The starting design was a 73-residue minibinder that laid two helices against bacterial ribosomal RNA large subunit methyltransferase H. All structures and outcomes described here are computed predictions, unverified by measurement.

Target: MKIKIIALGKIKEKFLKEGIDEFMKRLTSYASLEIIELPAIEIKDENLTAKTLDLEGEKILSHIKPQSFVITMEIKGKMFSSEEFAEKIEELTNDGVSEIIFVIGSSCGISPIVSNRANLKMSMSKMTFLHQFARLILVEQIYRAFKIIKNETYHK

Starting binder: QSSGRSREELRRSFERAESYLRYMIEEALDELERILEADEFDEEEFNEALRDLDILGRILSGMRKFYRRIMSQ

Binder helix 1 ran from the target's loop at S125 to L130 along the helix bearing F133, I137, E140 and R144. Helix 2 lay against the target's F15, G19 and E22, with salt bridges to its E13, R26 and K147. Each replacement was made in the binder, on the parent, meaning the best design so far.

## Variant 1: S13N/D30Y/G62K

S13 hydrogen-bonded to the backbone of target L130, D30 paired with target K156, and G62 grazed target F15. After S13N/D30Y/G62K, the binder was predicted to hold the target more loosely than the parent did. It could not be placed reliably. A lost salt bridge or crowding by lysine could have contributed, but neither was isolated.

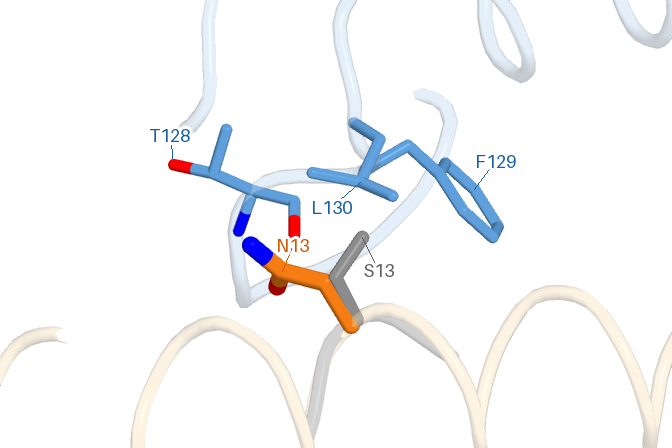
S13N laid onto the parent's pose near target T128, F129 and L130, with the old side chain gray, the new one orange and target residues blue. Throughout, dashed lines are the polar contacts of just the one model drawn; the text counts only contacts that most of the models share.

## Variant 2: I59Q

I59 rested against target G19 and L136. With the parent as the baseline, I59Q lowered predicted affinity, and no dependable pose emerged. Glutamine probably suited this nonpolar patch poorly, since burying an amide without hydrogen-bond partners is costly.

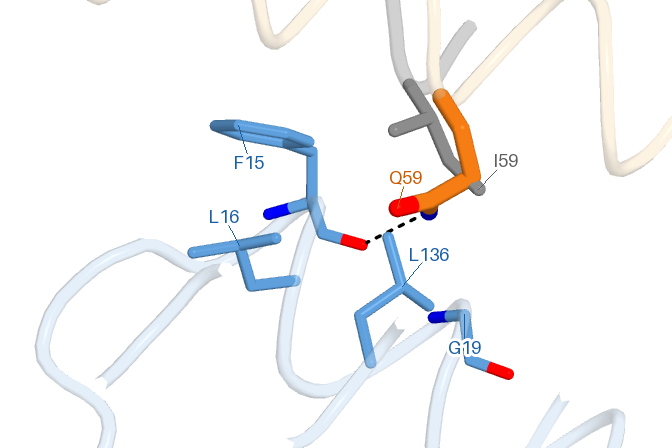
I59Q near target F15, L16, G19 and L136.

## Variant 3: E31D

E31 lay against target T153. Modelled binding after E31D moved neither up nor down. The shorter acid only brushed T153, while binder R58 gained a salt bridge to target E18. The T153 contact seemed to matter little.

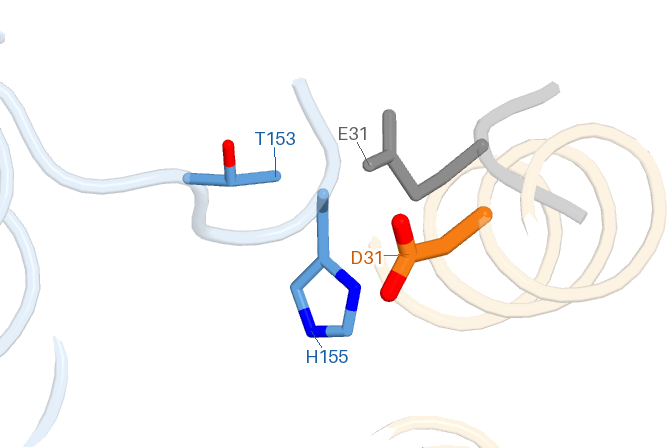
E31D near target T153 and H155.

## Variant 4: R12H

R12 leaned on target M127. It was replaced with histidine, and the predicted outcome was essentially no change. H12 kept the contact, which apparently did not require arginine's length or charge.

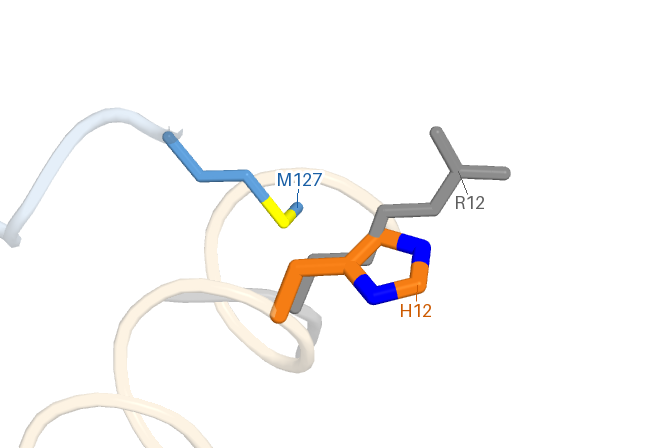
R12H beside target M127.

## Variant 5: L10R/Y20E/D52S

L10 touched target L130, Y20 covered target I137 and hydrogen-bonded to E140 and Q141, and D52 paired with target R26. After L10R/Y20E/D52S, the binder was expected to grip less tightly than the parent. Its placement became uncertain. Any of the replacements could have been responsible, including the acid introduced near target E140.

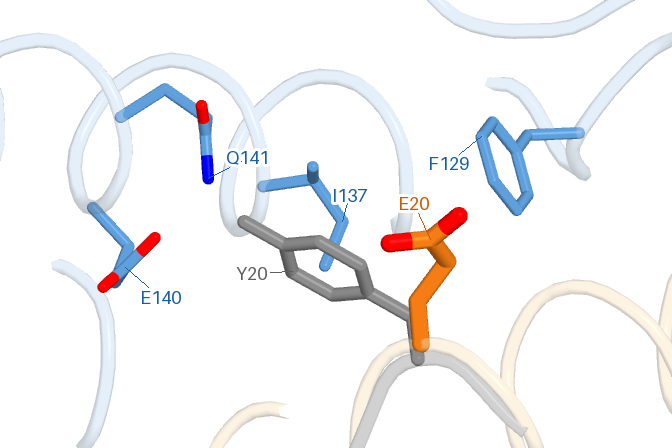
Y20E near target F129, I137, E140 and Q141.

## Variant 6: E45T

E45 made only glancing contact with target T153. E45T kept predicted affinity at about the parent's level. Threonine sat more fully against T153, again suggesting that this spot contributed little.

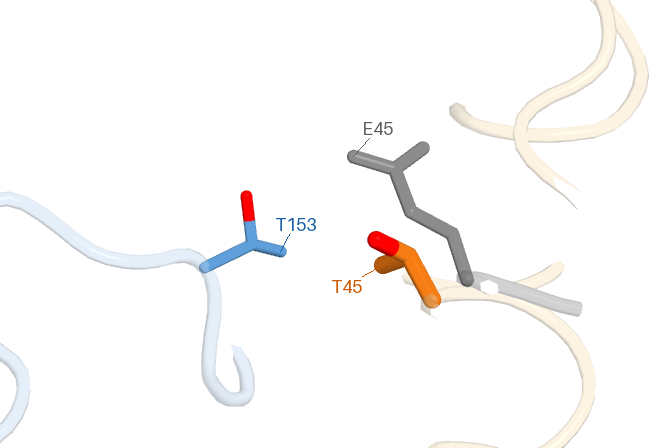
E45T beside target T153.

## Variant 7: R12A/E45A/R51G

R12 touched target M127, E45 skimmed target T153, and R51 sat near the like charge of target R26. Computed binding after R12A/E45A/R51G stayed roughly level. Neither alanine kept a steady contact, while the G51 backbone hydrogen-bonded to R26. Either these side chains were dispensable or their losses and gains cancelled.

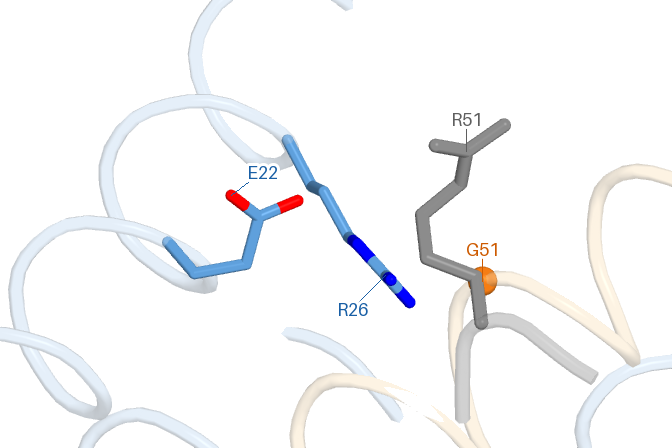
R51G near target E22 and R26.

## Variant 8: E27Q/D52K/I55E

E27 and D52 formed salt bridges with target R144 and R26, respectively, and I55 lay against target E22. The predicted result of E27Q/D52K/I55E was a decline, with no trustworthy pose. Charge mismatch was a plausible cause, as the set neutralized one bridging acid, put lysine near R26 and put glutamate near E22.

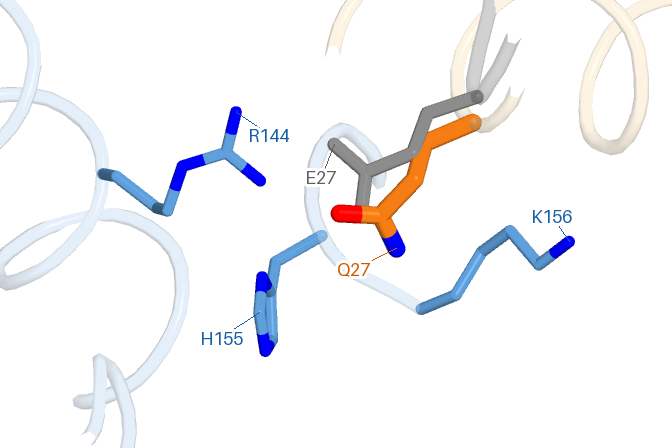
E27Q laid onto the parent's pose near target R144, H155 and K156.

## Variant 9: M63L

M63 contacted target F15 and F133. After M63L, the binder was predicted to hold on more tightly, and this variant became the parent. L63 kept the F15 contact, while binder L21 now reached F133. The less flexible leucine may have settled against this aromatic patch more readily, though the contacts alone did not explain the gain.

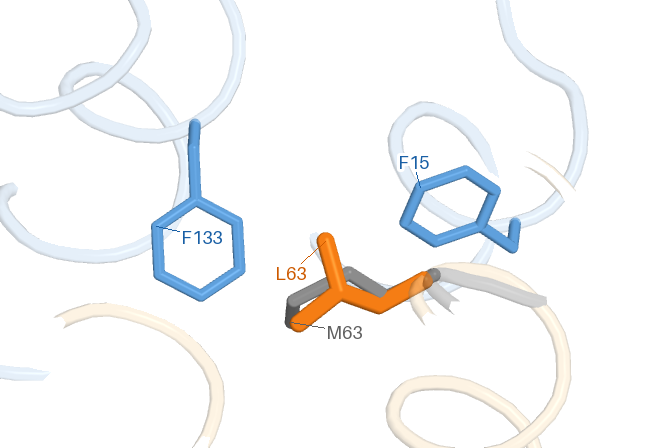
M63L near target F15 and F133.

## Variant 10: S13Q/A17F/M24R/E48S

In this parent, S13 hydrogen-bonded to the backbone of target T128. A17 touched target F133, M24 lay on target E140, and E48 grazed target T153. S13Q/A17F/M24R/E48S raised predicted affinity greatly, and all four replacements were carried forward.

The pose shifted. Q13 bonded to the backbones of target T128 and L130, and F17 nestled among target L16, F133, L136 and I137. R24 formed a salt bridge with target E140, despite lying near the positive R144. S48 hydrogen-bonded to target K147, and binder D52 to target Y143. Fuller hydrophobic burial and better polar pairing probably both helped, but no single replacement could be credited.

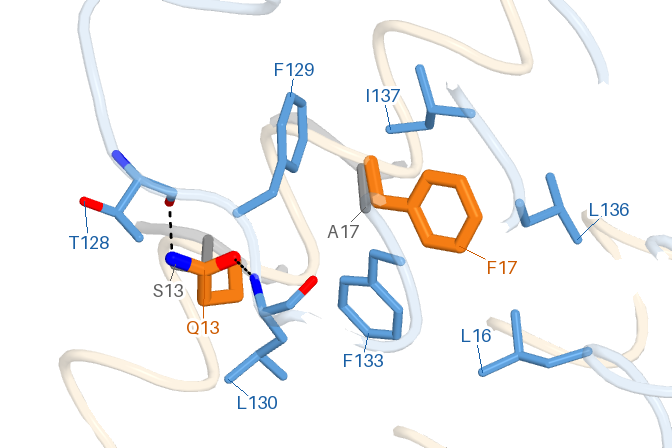
S13Q and A17F among target L16, T128, F129, L130, F133, L136 and I137.

## Variant 11: Q13F/E27N/R34W

Q13 bonded to the target loop's backbone, E27 paired with target R144, and R34 had no lasting contact. Modelled binding after Q13F/E27N/R34W moved sharply downward. F13 touched target F129, F133 and I137, N27 bonded to the backbone of target K156, and W34 found no steady partner. The new contacts apparently could not make up for the lost loop bonds and salt bridge.

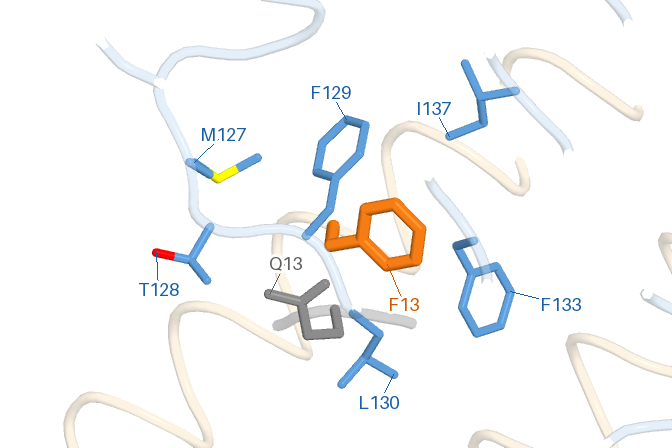
Q13F near target M127, T128, F129, L130, F133 and I137.

## Variant 12: L56D

L56 lightly touched target F23 and E140. It was replaced with aspartate, and the computed outcome was weaker binding. D56 still grazed F23, but hydrogen bonds from binder positions 48, 51 and 52 disappeared. An acid between an aromatic ring and another acid may have unsettled this part of helix 2.

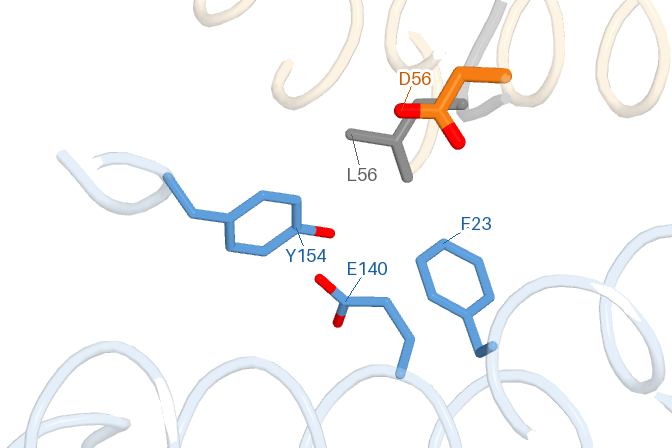
L56D near target F23, E140 and Y154.

## Variant 13: Y20R/R24W/I55T

Y20 bonded to target E140 and Q141, R24 paired with target E140, and I55 lay across target E22, F23 and R26. After Y20R/R24W/I55T, the predicted hold was far looser than the parent's, and the binder's position was unresolved. Disturbing well-matched contacts on both helices at once probably cost too much.

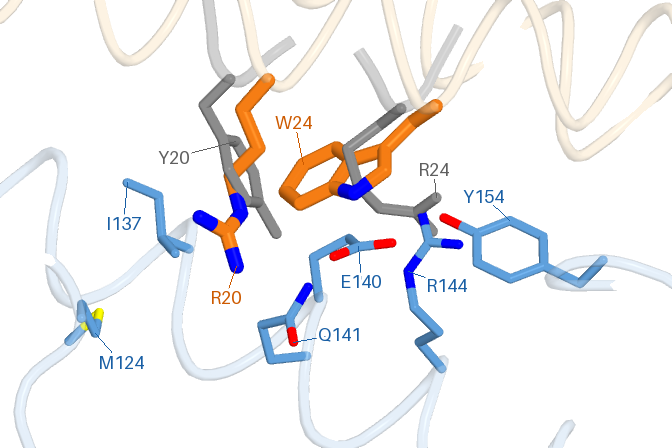
Y20R and R24W near target M124, I137, E140, Q141, R144 and Y154.

## Variant 14: L10F/R16L/R51G

L10 now only brushed target L130. R16 touched target M127 and F129 and bonded to the T128 backbone, while the R51 backbone bonded to target R26. L10F/R16L/R51G raised predicted affinity, making this the new parent.

F10 lay against target L130, binder L16 kept the contact with F129, and G51 scarcely reached R26. Elsewhere, binder R12 touched target M127, D42 bonded to target Y154, and the S48 backbone bonded to target R26. Nonpolar contact with the loop may have outweighed the hydrogen bond lost with R16, though the replacements were not tested singly.

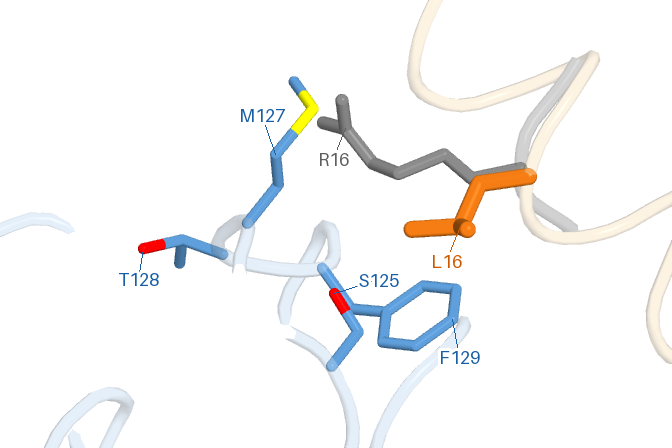
R16L near target S125, M127, T128 and F129.

## Variant 15: R12Q/Q13E/Y20L

R12 touched target M127, Q13 bonded to the target's loop, and Y20 bonded to target E140 and Q141. Computed binding after R12Q/Q13E/Y20L moved downward. Q12 kept its contact, but binder E13 lost the backbone bonds and L20 retained only target I137. Unlike glutamine, charged glutamate cannot donate a side-chain hydrogen bond, and leucine lacks tyrosine's hydroxyl, so either could have contributed.

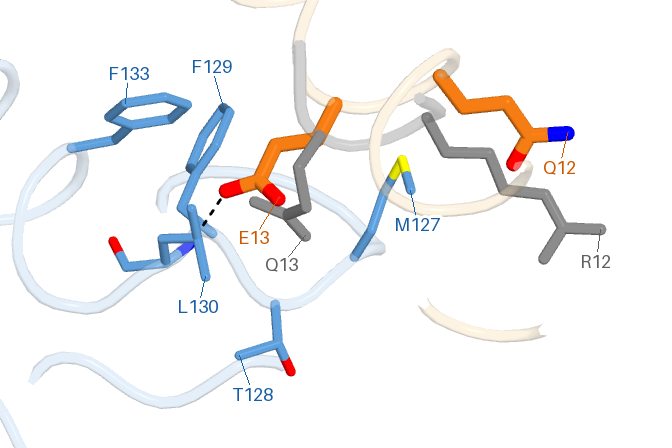
R12Q and Q13E near target M127, T128, F129, L130 and F133.

## Variant 16: F17Y

F17 sat among target L16, F133, L136 and I137. With F17Y, the predicted outcome was a large decline. Y17 lost contact with target L16, and binder D42 lost its bond to target Y154. The pocket probably offered neither room nor a polar partner for the added hydroxyl.

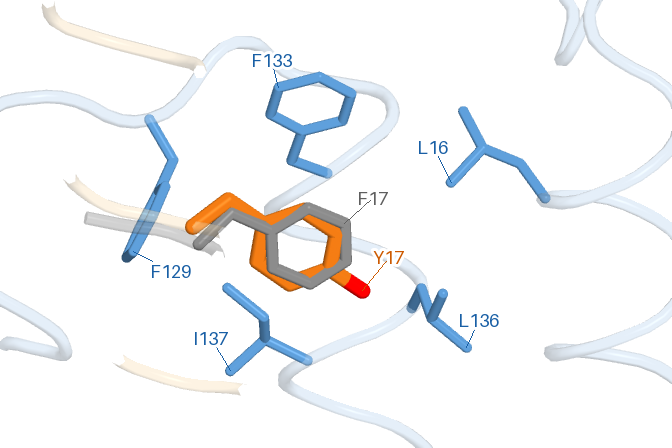
F17Y among target L16, F129, F133, L136 and I137.

## Variant 17: Q13V/L16Y/R69S

Q13 bonded to the target's loop, binder L16 touched target F129, and R69 paired with target E13. After Q13V/L16Y/R69S, the binder was expected to hold on much more loosely. V13 made only nonpolar contacts, Y16 turned toward target M124 and S125, and S69 had no stable partner. Binder F66 also left target F133. The lost loop bonds and salt bridge were plausible causes.

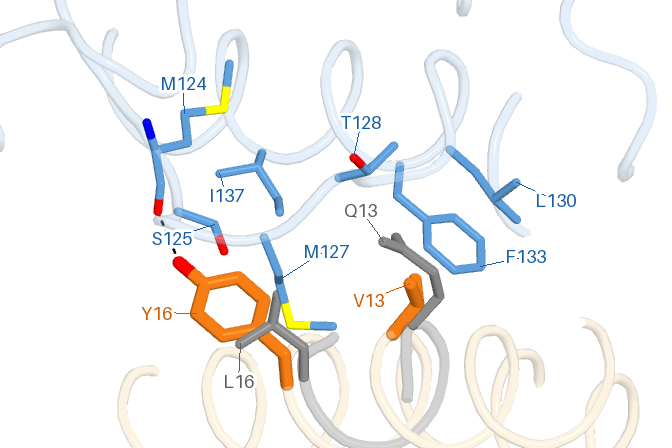
Q13V and L16Y near target M124, S125, M127, T128, L130, F133 and I137.

## Variant 18: Q13S

Q13 hydrogen-bonded to the backbones of target T128 and L130. Q13S kept predicted affinity near baseline, and the parent was retained. Serine preserved the L130 bond and touched target F133, suggesting that a small polar side chain sufficed here.

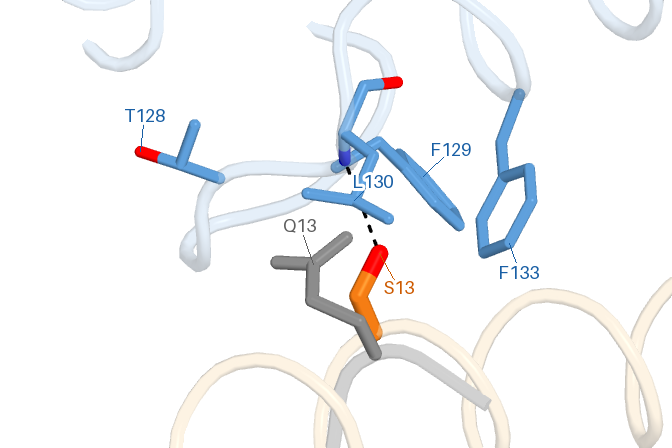
Q13S near target T128, F129, L130 and F133.

## Variant 19: Y20Q

Y20 lay against target I137 and Q141 and hydrogen-bonded to E140 and Q141. Modelled binding after Y20Q fell steeply. Glutamine kept only the I137 contact, and bonds from binder D42 and S48 were also lost. Polarity alone seemed insufficient, probably because tyrosine's ring both covered the surface and positioned its hydroxyl.

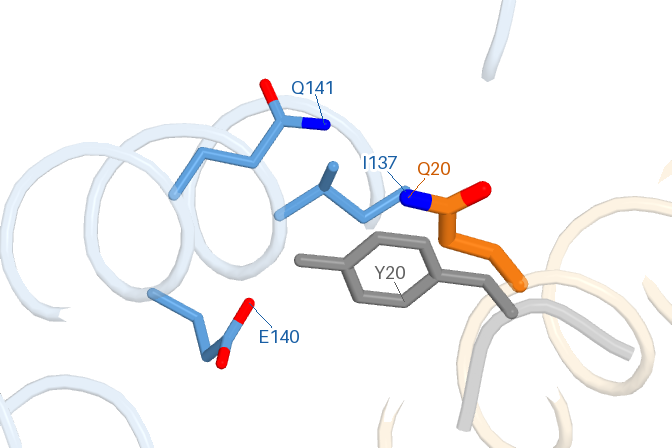
Y20Q near target I137, E140 and Q141.

## What the target wants from a binder

The best design was variant 14, carrying L10F/S13Q/R16L/A17F/M24R/E48S/R51G/M63L. Its interface was modelled with confidence, and it was predicted to bind far better than the start.

Final binder: QSSGRSREEFRRQFELFESYLRYRIEEALDELERILEADEFDEEEFNSALGDLDILGRILSGLRKFYRRIMSQ

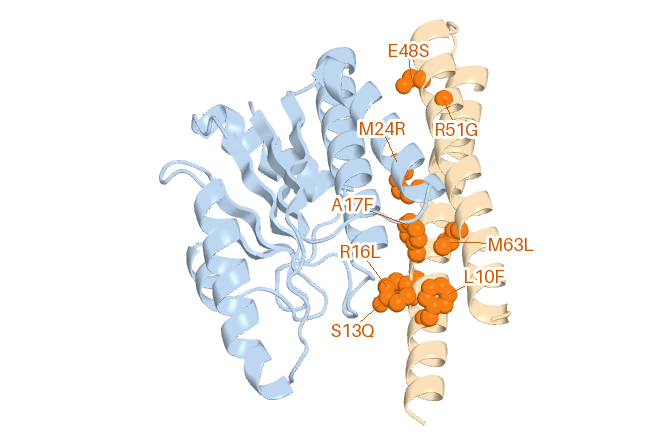
The final complex, with the target pale blue, the binder pale orange and side chains that differ from the start as orange spheres.

The predictions favored a nonpolar center over target F15, L16, F23, F133, L136 and I137, supplied by binder F17, L56, I59, L63 and F66. Single replacements argued against a hydroxyl on the ring at 17, an acid at 56 and an amide at 59, and preferred leucine to methionine at 63.

They also favored tyrosine at binder position 20, facing target E140 and Q141, and glutamine or serine at 13 to bond with the target loop's backbone. Nonpolar F10 and L16 on the binder appeared to suit that loop, though they arrived together with G51.

Around the center, the favored designs paired binder R24 with target E140, E27 with R144, D52 with R26 and K147, and R69 with E13. This evidence came from combined replacements, but it argued for preserving those charge matches. Binder positions 12, 31 and 45 tolerated change, and the predictions gave little reason to pursue contact with target T153.